# Nanobody mutations against a hemerythrin-like protein

The target is a hemerythrin-like domain-containing protein from Enterobacteriaceae.

Target sequence: MREYRQAKEKLDSLIFAIWLNNSLNNNVCDYSVIREEMNDIIVPYVYRKELDDVIAAVNLMISSEPTVRQEHNEILFKRLLDLYARLAGHLAVENYLLAKIY

Starting nanobody, numbered sequentially: QVQLVESGGGSVQAGGSLRLSCAASGSTFSINLMGWFRQAPGKEREGVAALKTGTGSTYYADSVKGRFTVSLDNAKNTVYLQMNSLKPEDTALYYCAALEFYRDSSGKLVQNNYWGQGTQVTVSA

All structures and binding effects here are computed rather than measured, so they may be mistaken.

## Trial 1: Gly35 to Leu

What happens when the binder's Gly35, in CDR1, becomes Leu?

Result: Computed binding goes down sharply, and the starting sequence remains the working design. Gly35 only grazes the target's Trp19, and with Leu the complex cannot be modelled reliably. There may be no room for a bulky side chain beside that ring.

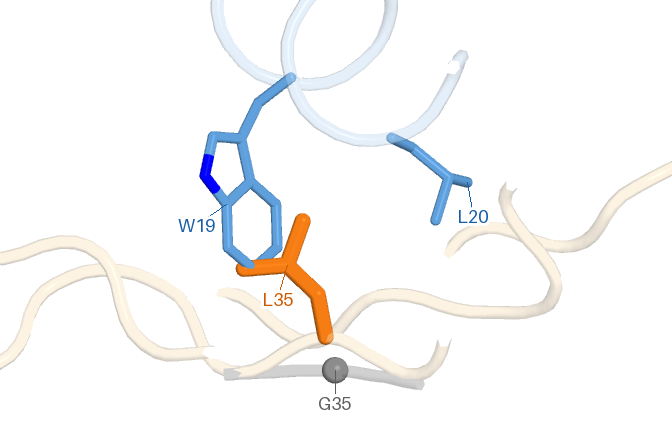
Gly35 to Leu near Trp19 and Leu20, with the old side chain gray, the new one orange and target residues blue. Throughout, dashed lines are the polar contacts of just the one model drawn; some don't hold up in repeat predictions, and the text doesn't count them.

## Trial 2: Phe29 to Ser, Phe101 to Gln

How does the binder fare with these polar replacements in CDR1 and CDR3?

Result: Predicted affinity is lower, so neither is kept. Phe101 rests against the target's Leu81 and Tyr84, while Phe29 has no lasting target contact but could support its own loop. The variant's placement is uncertain, and either mutation could be responsible.

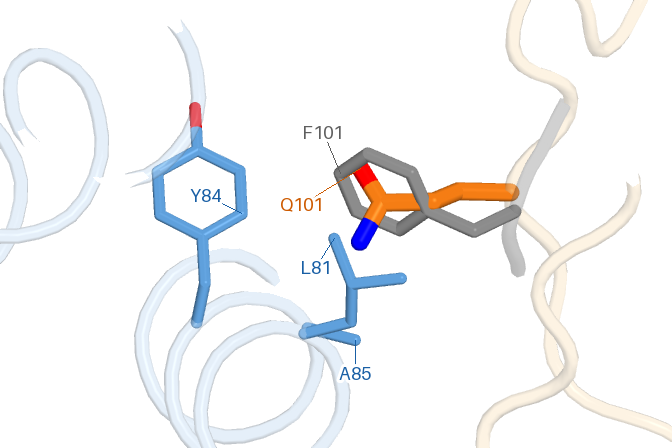
Phe101 to Gln beside the target's Leu81, Tyr84 and Ala85.

## Trial 3: Leu33 to Ile, Lys52 to Leu

What follows from reshaping a CDR1 side chain and removing a CDR2 charge?

Result: The modelled interface improves, and both mutations enter the working design. Leu52 gives up lysine's salt bridge to the target's Asp12 but still lies against Asp12 and Phe16. Ile33 keeps the target's Trp19 and loses Phe16. Elsewhere, the binder's Ser57 gains a hydrogen bond to Asp12, and its framework residues Phe37 and Arg45 reach Leu24. A nonpolar neighbour may suit Phe16, though the mutations' effects cannot be separated.

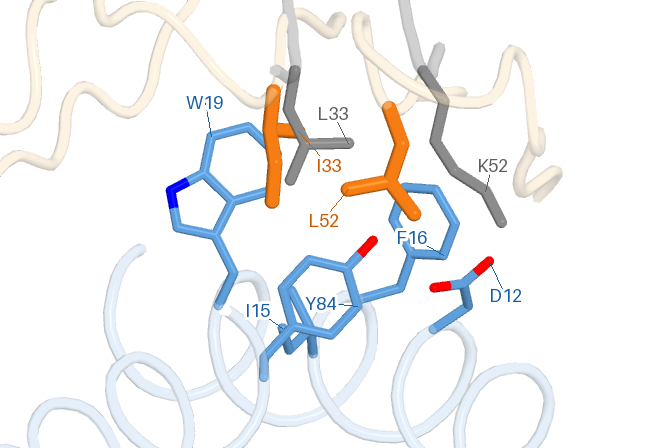
Lys52 to Leu and Leu33 to Ile, with the target's Asp12, Phe16 and Trp19.

## Trial 4: Leu52 to Asn, Asn113 to Val

What if CDR2 gains an amide while CDR3 loses one?

Result: The pair is predicted to impair binding severely and is dropped. Leu52 covers the target's Asp12 and Phe16, and Asn113 hydrogen-bonds to Trp19, which a valine side chain cannot do. No dependable model shows what replaces these contacts.

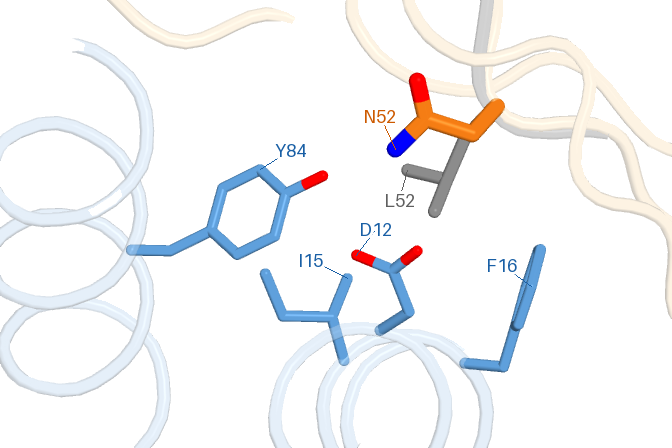
Leu52 to Asn among the target's Asp12, Ile15, Phe16 and Tyr84.

## Trial 5: Leu52 to Asn

What does Asn52 do on its own?

Result: Predicted affinity is much lower, and Leu52 stays. The binder has no well-defined position, so this mutation suffices for a large loss even without Val113. Asparagine resembles leucine in size, but its polar amide is probably a poor partner for the target's Phe16 ring.

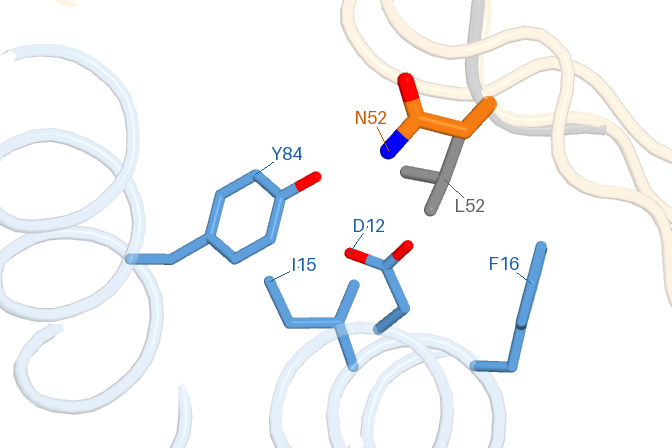
Leu52 to Asn, shown with the target's Asp12, Ile15 and Phe16.

## Trial 6: Ser57 to Thr, Phe101 to Leu

How do two conservative mutations in CDR2 and CDR3 compare with the working design?

Result: The modelled interface deteriorates, and both are set aside. Thr57 retains a hydroxyl yet loses serine's hydrogen bond to the target's Asp12. Leu101 still meets Leu81 but no longer Tyr84, and the binder's Gln111 shifts from Leu81 to Phe77. Either lost contact at the mutated sites could matter.

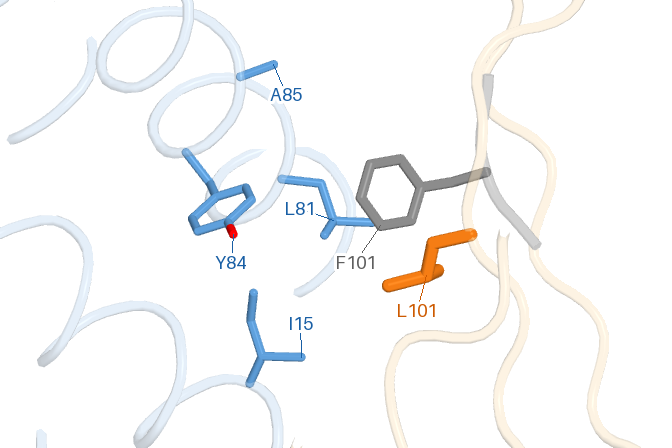
Phe101 to Leu near the target's Leu81 and Tyr84.

## Trial 7: Leu52 to Met, Thr53 to Val

What comes of changing these adjacent CDR2 residues?

Result: Computed binding goes up, and the working design takes both. Met52 keeps leucine's contacts with the target's Asp12 and Phe16 and adds Ile15, while the binder's Ile33 regains Phe16. Neither Thr53 nor Val53 touches the target consistently. Methionine's longer, flexible side chain plausibly fits this nonpolar patch, but an indirect effect of Val53 remains possible.

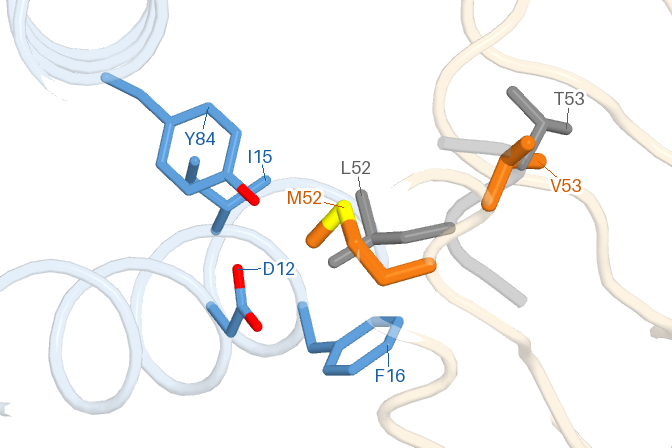
Leu52 to Met and Thr53 to Val, with the target's Asp12, Ile15 and Phe16.

## Trial 8: Phe101 to Gln

How does Gln101 behave as a single mutation in the current working design?

Result: Predicted affinity is higher, and Gln101 is carried forward. Where phenylalanine lay against the target's Leu81 and Tyr84, glutamine lies along Lys78 and Leu81 and hydrogen-bonds to the Lys78 backbone. That bond may help anchor CDR3.

Other binder residues adjust: Asn32 meets Leu81, Ala50 meets Trp19, and Thr55 switches its hydrogen bond from Asp12 to Tyr84. Ile33 loses Phe16, and Arg103 loses Ala85. The contrast with trial 2 could reflect Ser29 there or the mutations adopted since.

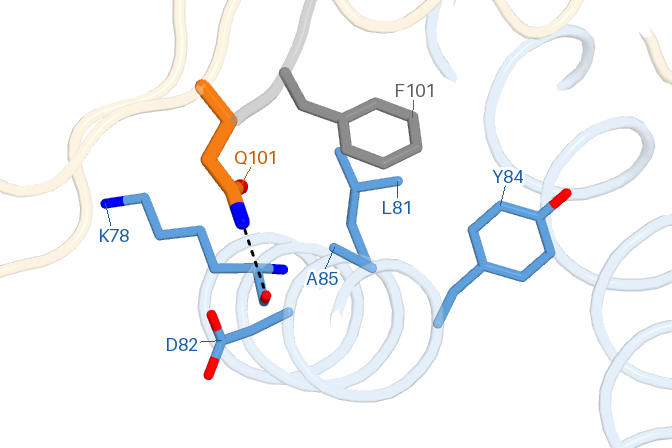
Phe101 to Gln beside the target's Lys78, Leu81 and Tyr84.

## Trial 9: Thr58 to Gly, Gln111 to Tyr

What is the effect of trimming a CDR2 side chain and enlarging one in CDR3?

Result: The modelled interface deteriorates badly, so neither is adopted. Thr58 only brushes the target's Phe16, whereas Gln111 sits against Phe77 and Lys78. Glycine might loosen CDR2, or tyrosine might crowd the target, but the variant's model is too uncertain to tell.

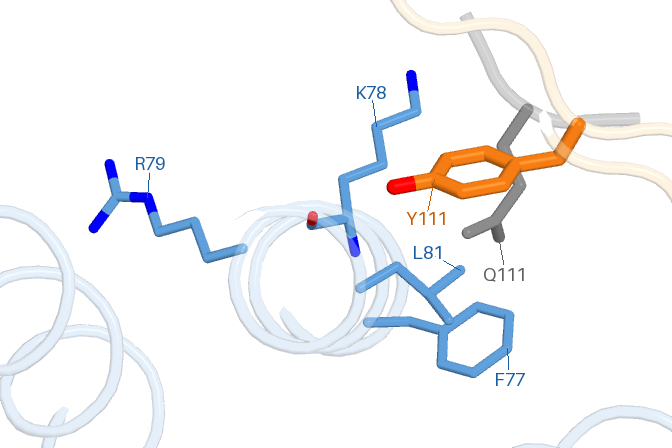
Gln111 to Tyr near the target's Phe77 and Lys78.

## Trial 10: Gly35 to Ser, Ser57 to Gly

What if CDR1 gains a serine and CDR2 loses one?

Result: Computed binding goes down steeply, leaving the working design unchanged. Ser57 by now hydrogen-bonds to the target's Lys8 and Asp12, and glycine removes the hydroxyl suited to that job. Ser35 adds bulk near Trp19. Either could explain why no convincing complex emerges.

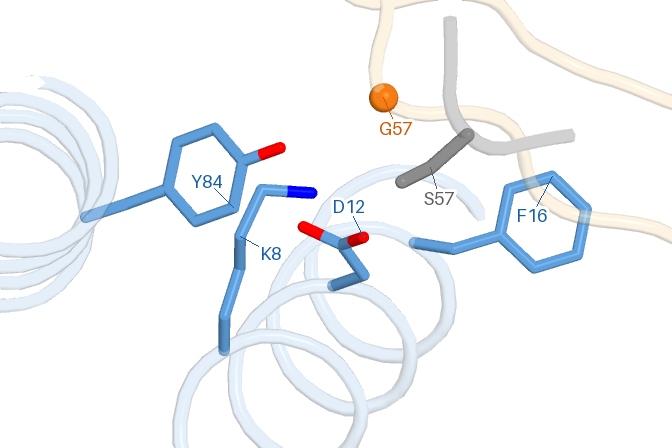
Ser57 to Gly with the target's Lys8 and Asp12.

## Trial 11: Gly35 to Ser, Tyr59 to Lys

How does Ser35 fare alongside a lysine in CDR2?

Result: Predicted affinity is far lower, and both are discarded. Tyr59 lays its ring against the target's Phe16 and Leu20, a nonpolar surface with little to offer a charge. The new arrangement is unresolved, and Ser35 may contribute to the loss.

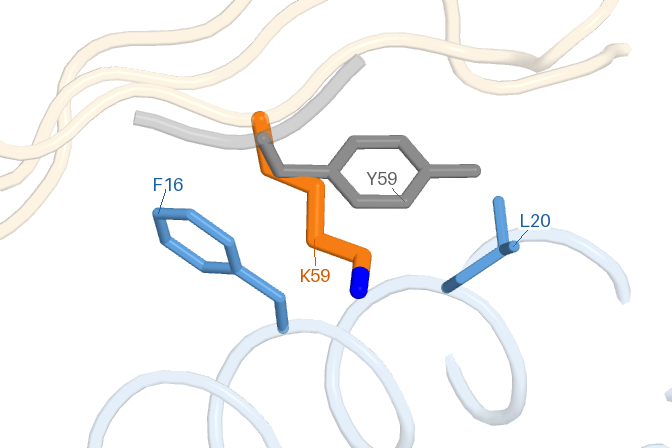
Tyr59 to Lys beside the target's Phe16 and Leu20.

## Trial 12: Met52 to Asn

What happens when asparagine replaces the methionine in CDR2?

Result: This mutation is predicted to impair binding greatly, so Met52 stays. Methionine now touches the target's Ile15, Phe16 and Tyr84, spanning two helices, while Asn52 yields no trustworthy pose. As in trial 5, a short polar group seems ill suited to this patch.

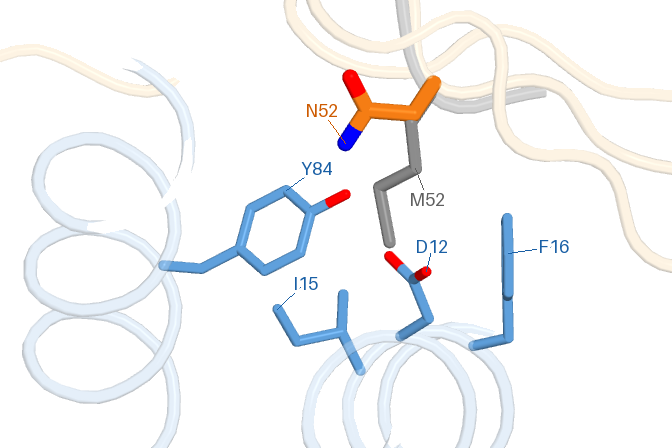
Met52 to Asn among the target's Ile15, Phe16 and Tyr84.

## Trial 13: Thr58 to Phe, Gln101 to Arg

What do a ring in CDR2 and a positive charge in CDR3 bring?

Result: Computed binding goes down substantially, and neither is retained. Phe58, like threonine, only skims the target's Phe16. Arg101 keeps Leu81 and forms a salt bridge with Asp82, but gives up glutamine's contacts with Lys78, including the backbone bond. The binder's Asn32, Ala50 and Leu109 lose Leu81, Trp19 and Asp82, respectively. The new salt bridge apparently cannot offset the pair's costs.

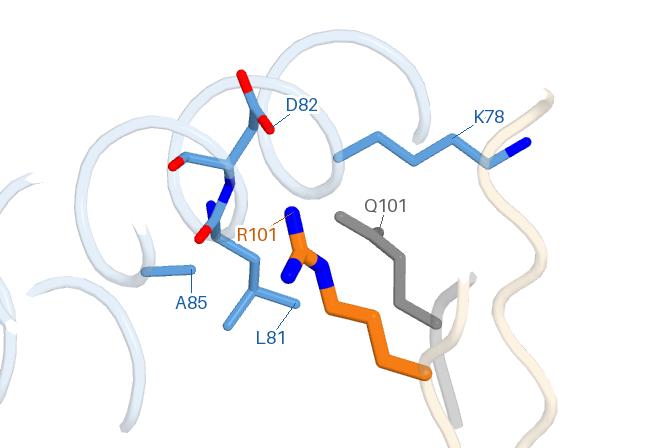
Gln101 to Arg with the target's Lys78, Leu81 and Asp82.

## Trial 14: Ser57 to Asn, Asn113 to Val

How does the binder respond to Asn in CDR2 together with Val in CDR3?

Result: The modelled interface deteriorates markedly, and the working design stands. The mutations put hydrogen bonds at risk in two places: from Ser57 to the target's Lys8 and Asp12, and from Asn113 to Trp19. Without a credible pose, their shares are unknown.

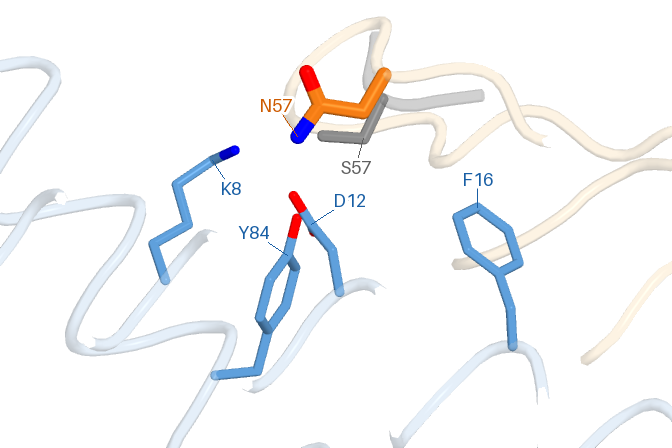
Ser57 to Asn near the target's Lys8 and Asp12.

## Trial 15: Met52 to Asn, Ser57 to Thr

What happens when these two CDR2 mutations are combined?

Result: Predicted affinity is much lower, and the pair is rejected. The binder's placement becomes doubtful, as with Asn52 alone. Losing methionine's contacts with the target's Ile15, Phe16 and Tyr84 could account for this, so little is learned about Thr57.

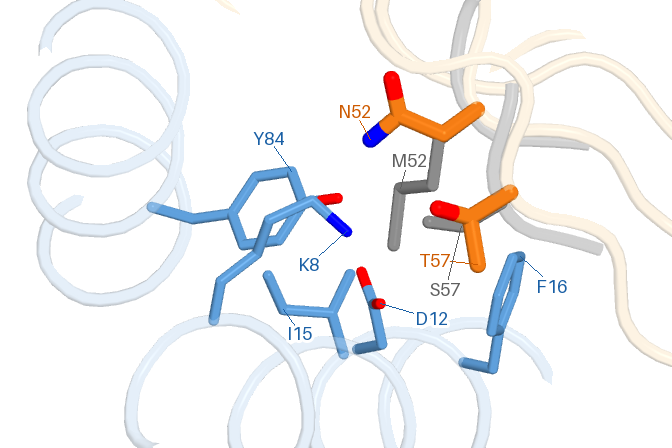
Met52 to Asn and Ser57 to Thr, with the target's Lys8, Asp12, Ile15 and Phe16.

## Trial 16: Ala97 to Pro, Gln101 to Leu

How do proline and leucine perform at these CDR3 positions?

Result: Together they are predicted to impair binding heavily, and neither is kept. Ala97 sits against the target's Trp19, where proline could distort the binder's backbone. Leucine's side chain cannot reproduce glutamine's hydrogen bond to Lys78. Both explanations are tentative, since the complex is poorly defined.

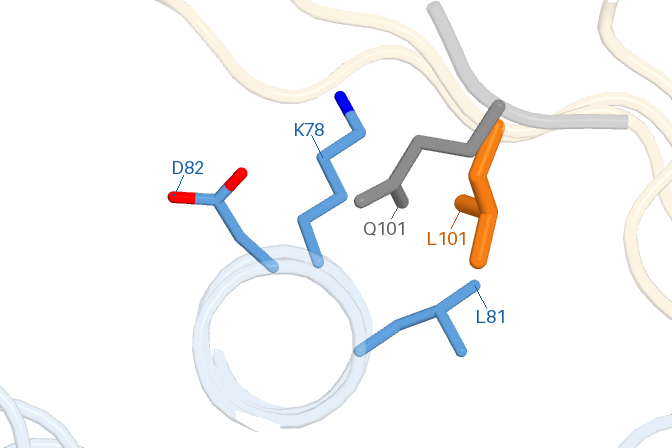
Gln101 to Leu beside the target's Lys78 and Leu81.

## Trial 17: Tyr59 to Ser

What follows when Tyr59 in CDR2 shrinks to serine?

Result: Computed binding goes down a long way, so Tyr59 stays. No reliable pose is found. Serine keeps a hydroxyl but lacks the ring that covers the target's Phe16 and Leu20, suggesting that this broad contact is what matters.

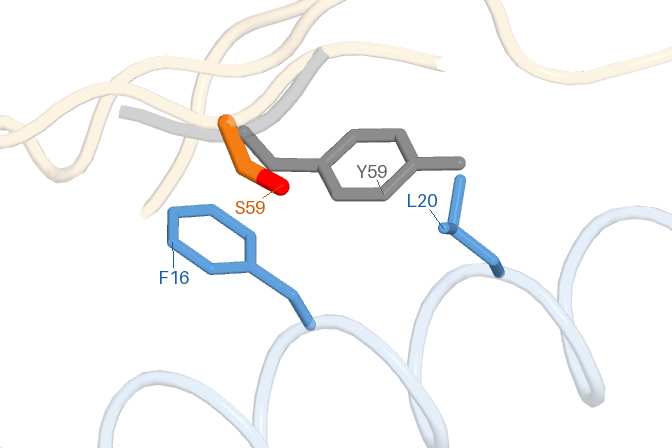
Tyr59 to Ser near the target's Phe16 and Leu20.

## Trial 18: Gly35 to Thr, Leu109 to Tyr

What do larger side chains do at these CDR1 and CDR3 sites?

Result: The modelled interface deteriorates severely, and both are left out. Leu109 lies against the target's Lys78 and Asp82, with a backbone hydrogen bond to Lys78. Tyrosine might disturb that fit, or Thr35 might crowd Trp19, but the model is too unsettled to distinguish them.

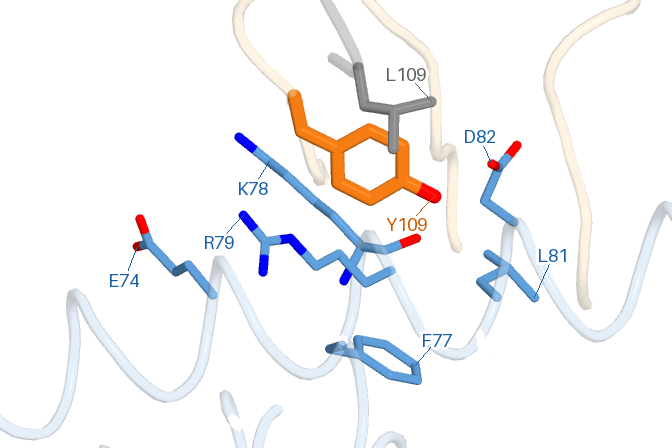
Leu109 to Tyr with the target's Lys78 and Asp82.

## The final design

The best design overall comes from trial 8 and carries Leu33 to Ile, Lys52 to Met, Thr53 to Val and Phe101 to Gln. Its interface is confidently modelled, and its predicted affinity is far higher than the start's.

Final sequence: QVQLVESGGGSVQAGGSLRLSCAASGSTFSINIMGWFRQAPGKEREGVAALMVGTGSTYYADSVKGRFTVSLDNAKNTVYLQMNSLKPEDTALYYCAALEQYRDSSGKLVQNNYWGQGTQVTVSA

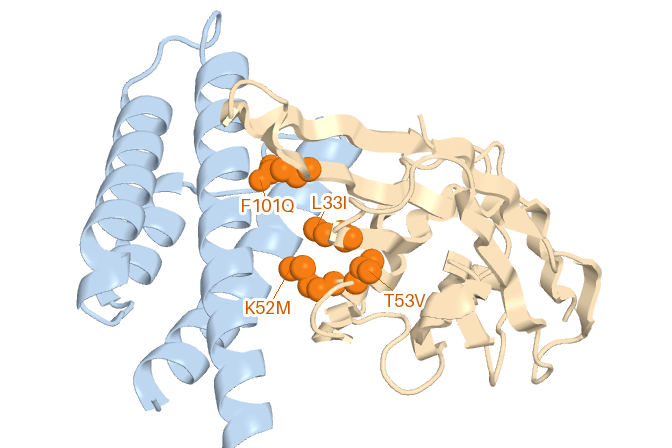
The final complex, with the target pale blue, the binder pale orange and side chains that differ from the start as orange spheres.

## What this target wants from a binder

The predictions favor nonpolar cover for the target's helical Ile15, Phe16, Trp19 and Leu20. On the binder, that means a flexible hydrophobic residue such as Met at 52 and an aromatic ring at 59. Ile33, Phe37, Ala50, Ala97 and Leu99 surround the target's Trp19.

Around this core, the models favor well-placed neutral polar groups, most clearly Gln101 bonding to the target's Lys78 backbone. The binder's Ser57 bonds to Lys8 and Asp12, and its Asn113 to Trp19. Both seem worth keeping, although neither was changed alone.

The clearest things to avoid, by these predictions, are Leu at 35, Asn at 52 and Ser at 59. Every variant replacing Gly35 fares much worse, so glycine is the safest choice there. Salt bridges alone are a poor guide: computed binding goes up in a variant that loses one to the target's Asp12 and down in one that gains one to Asp82.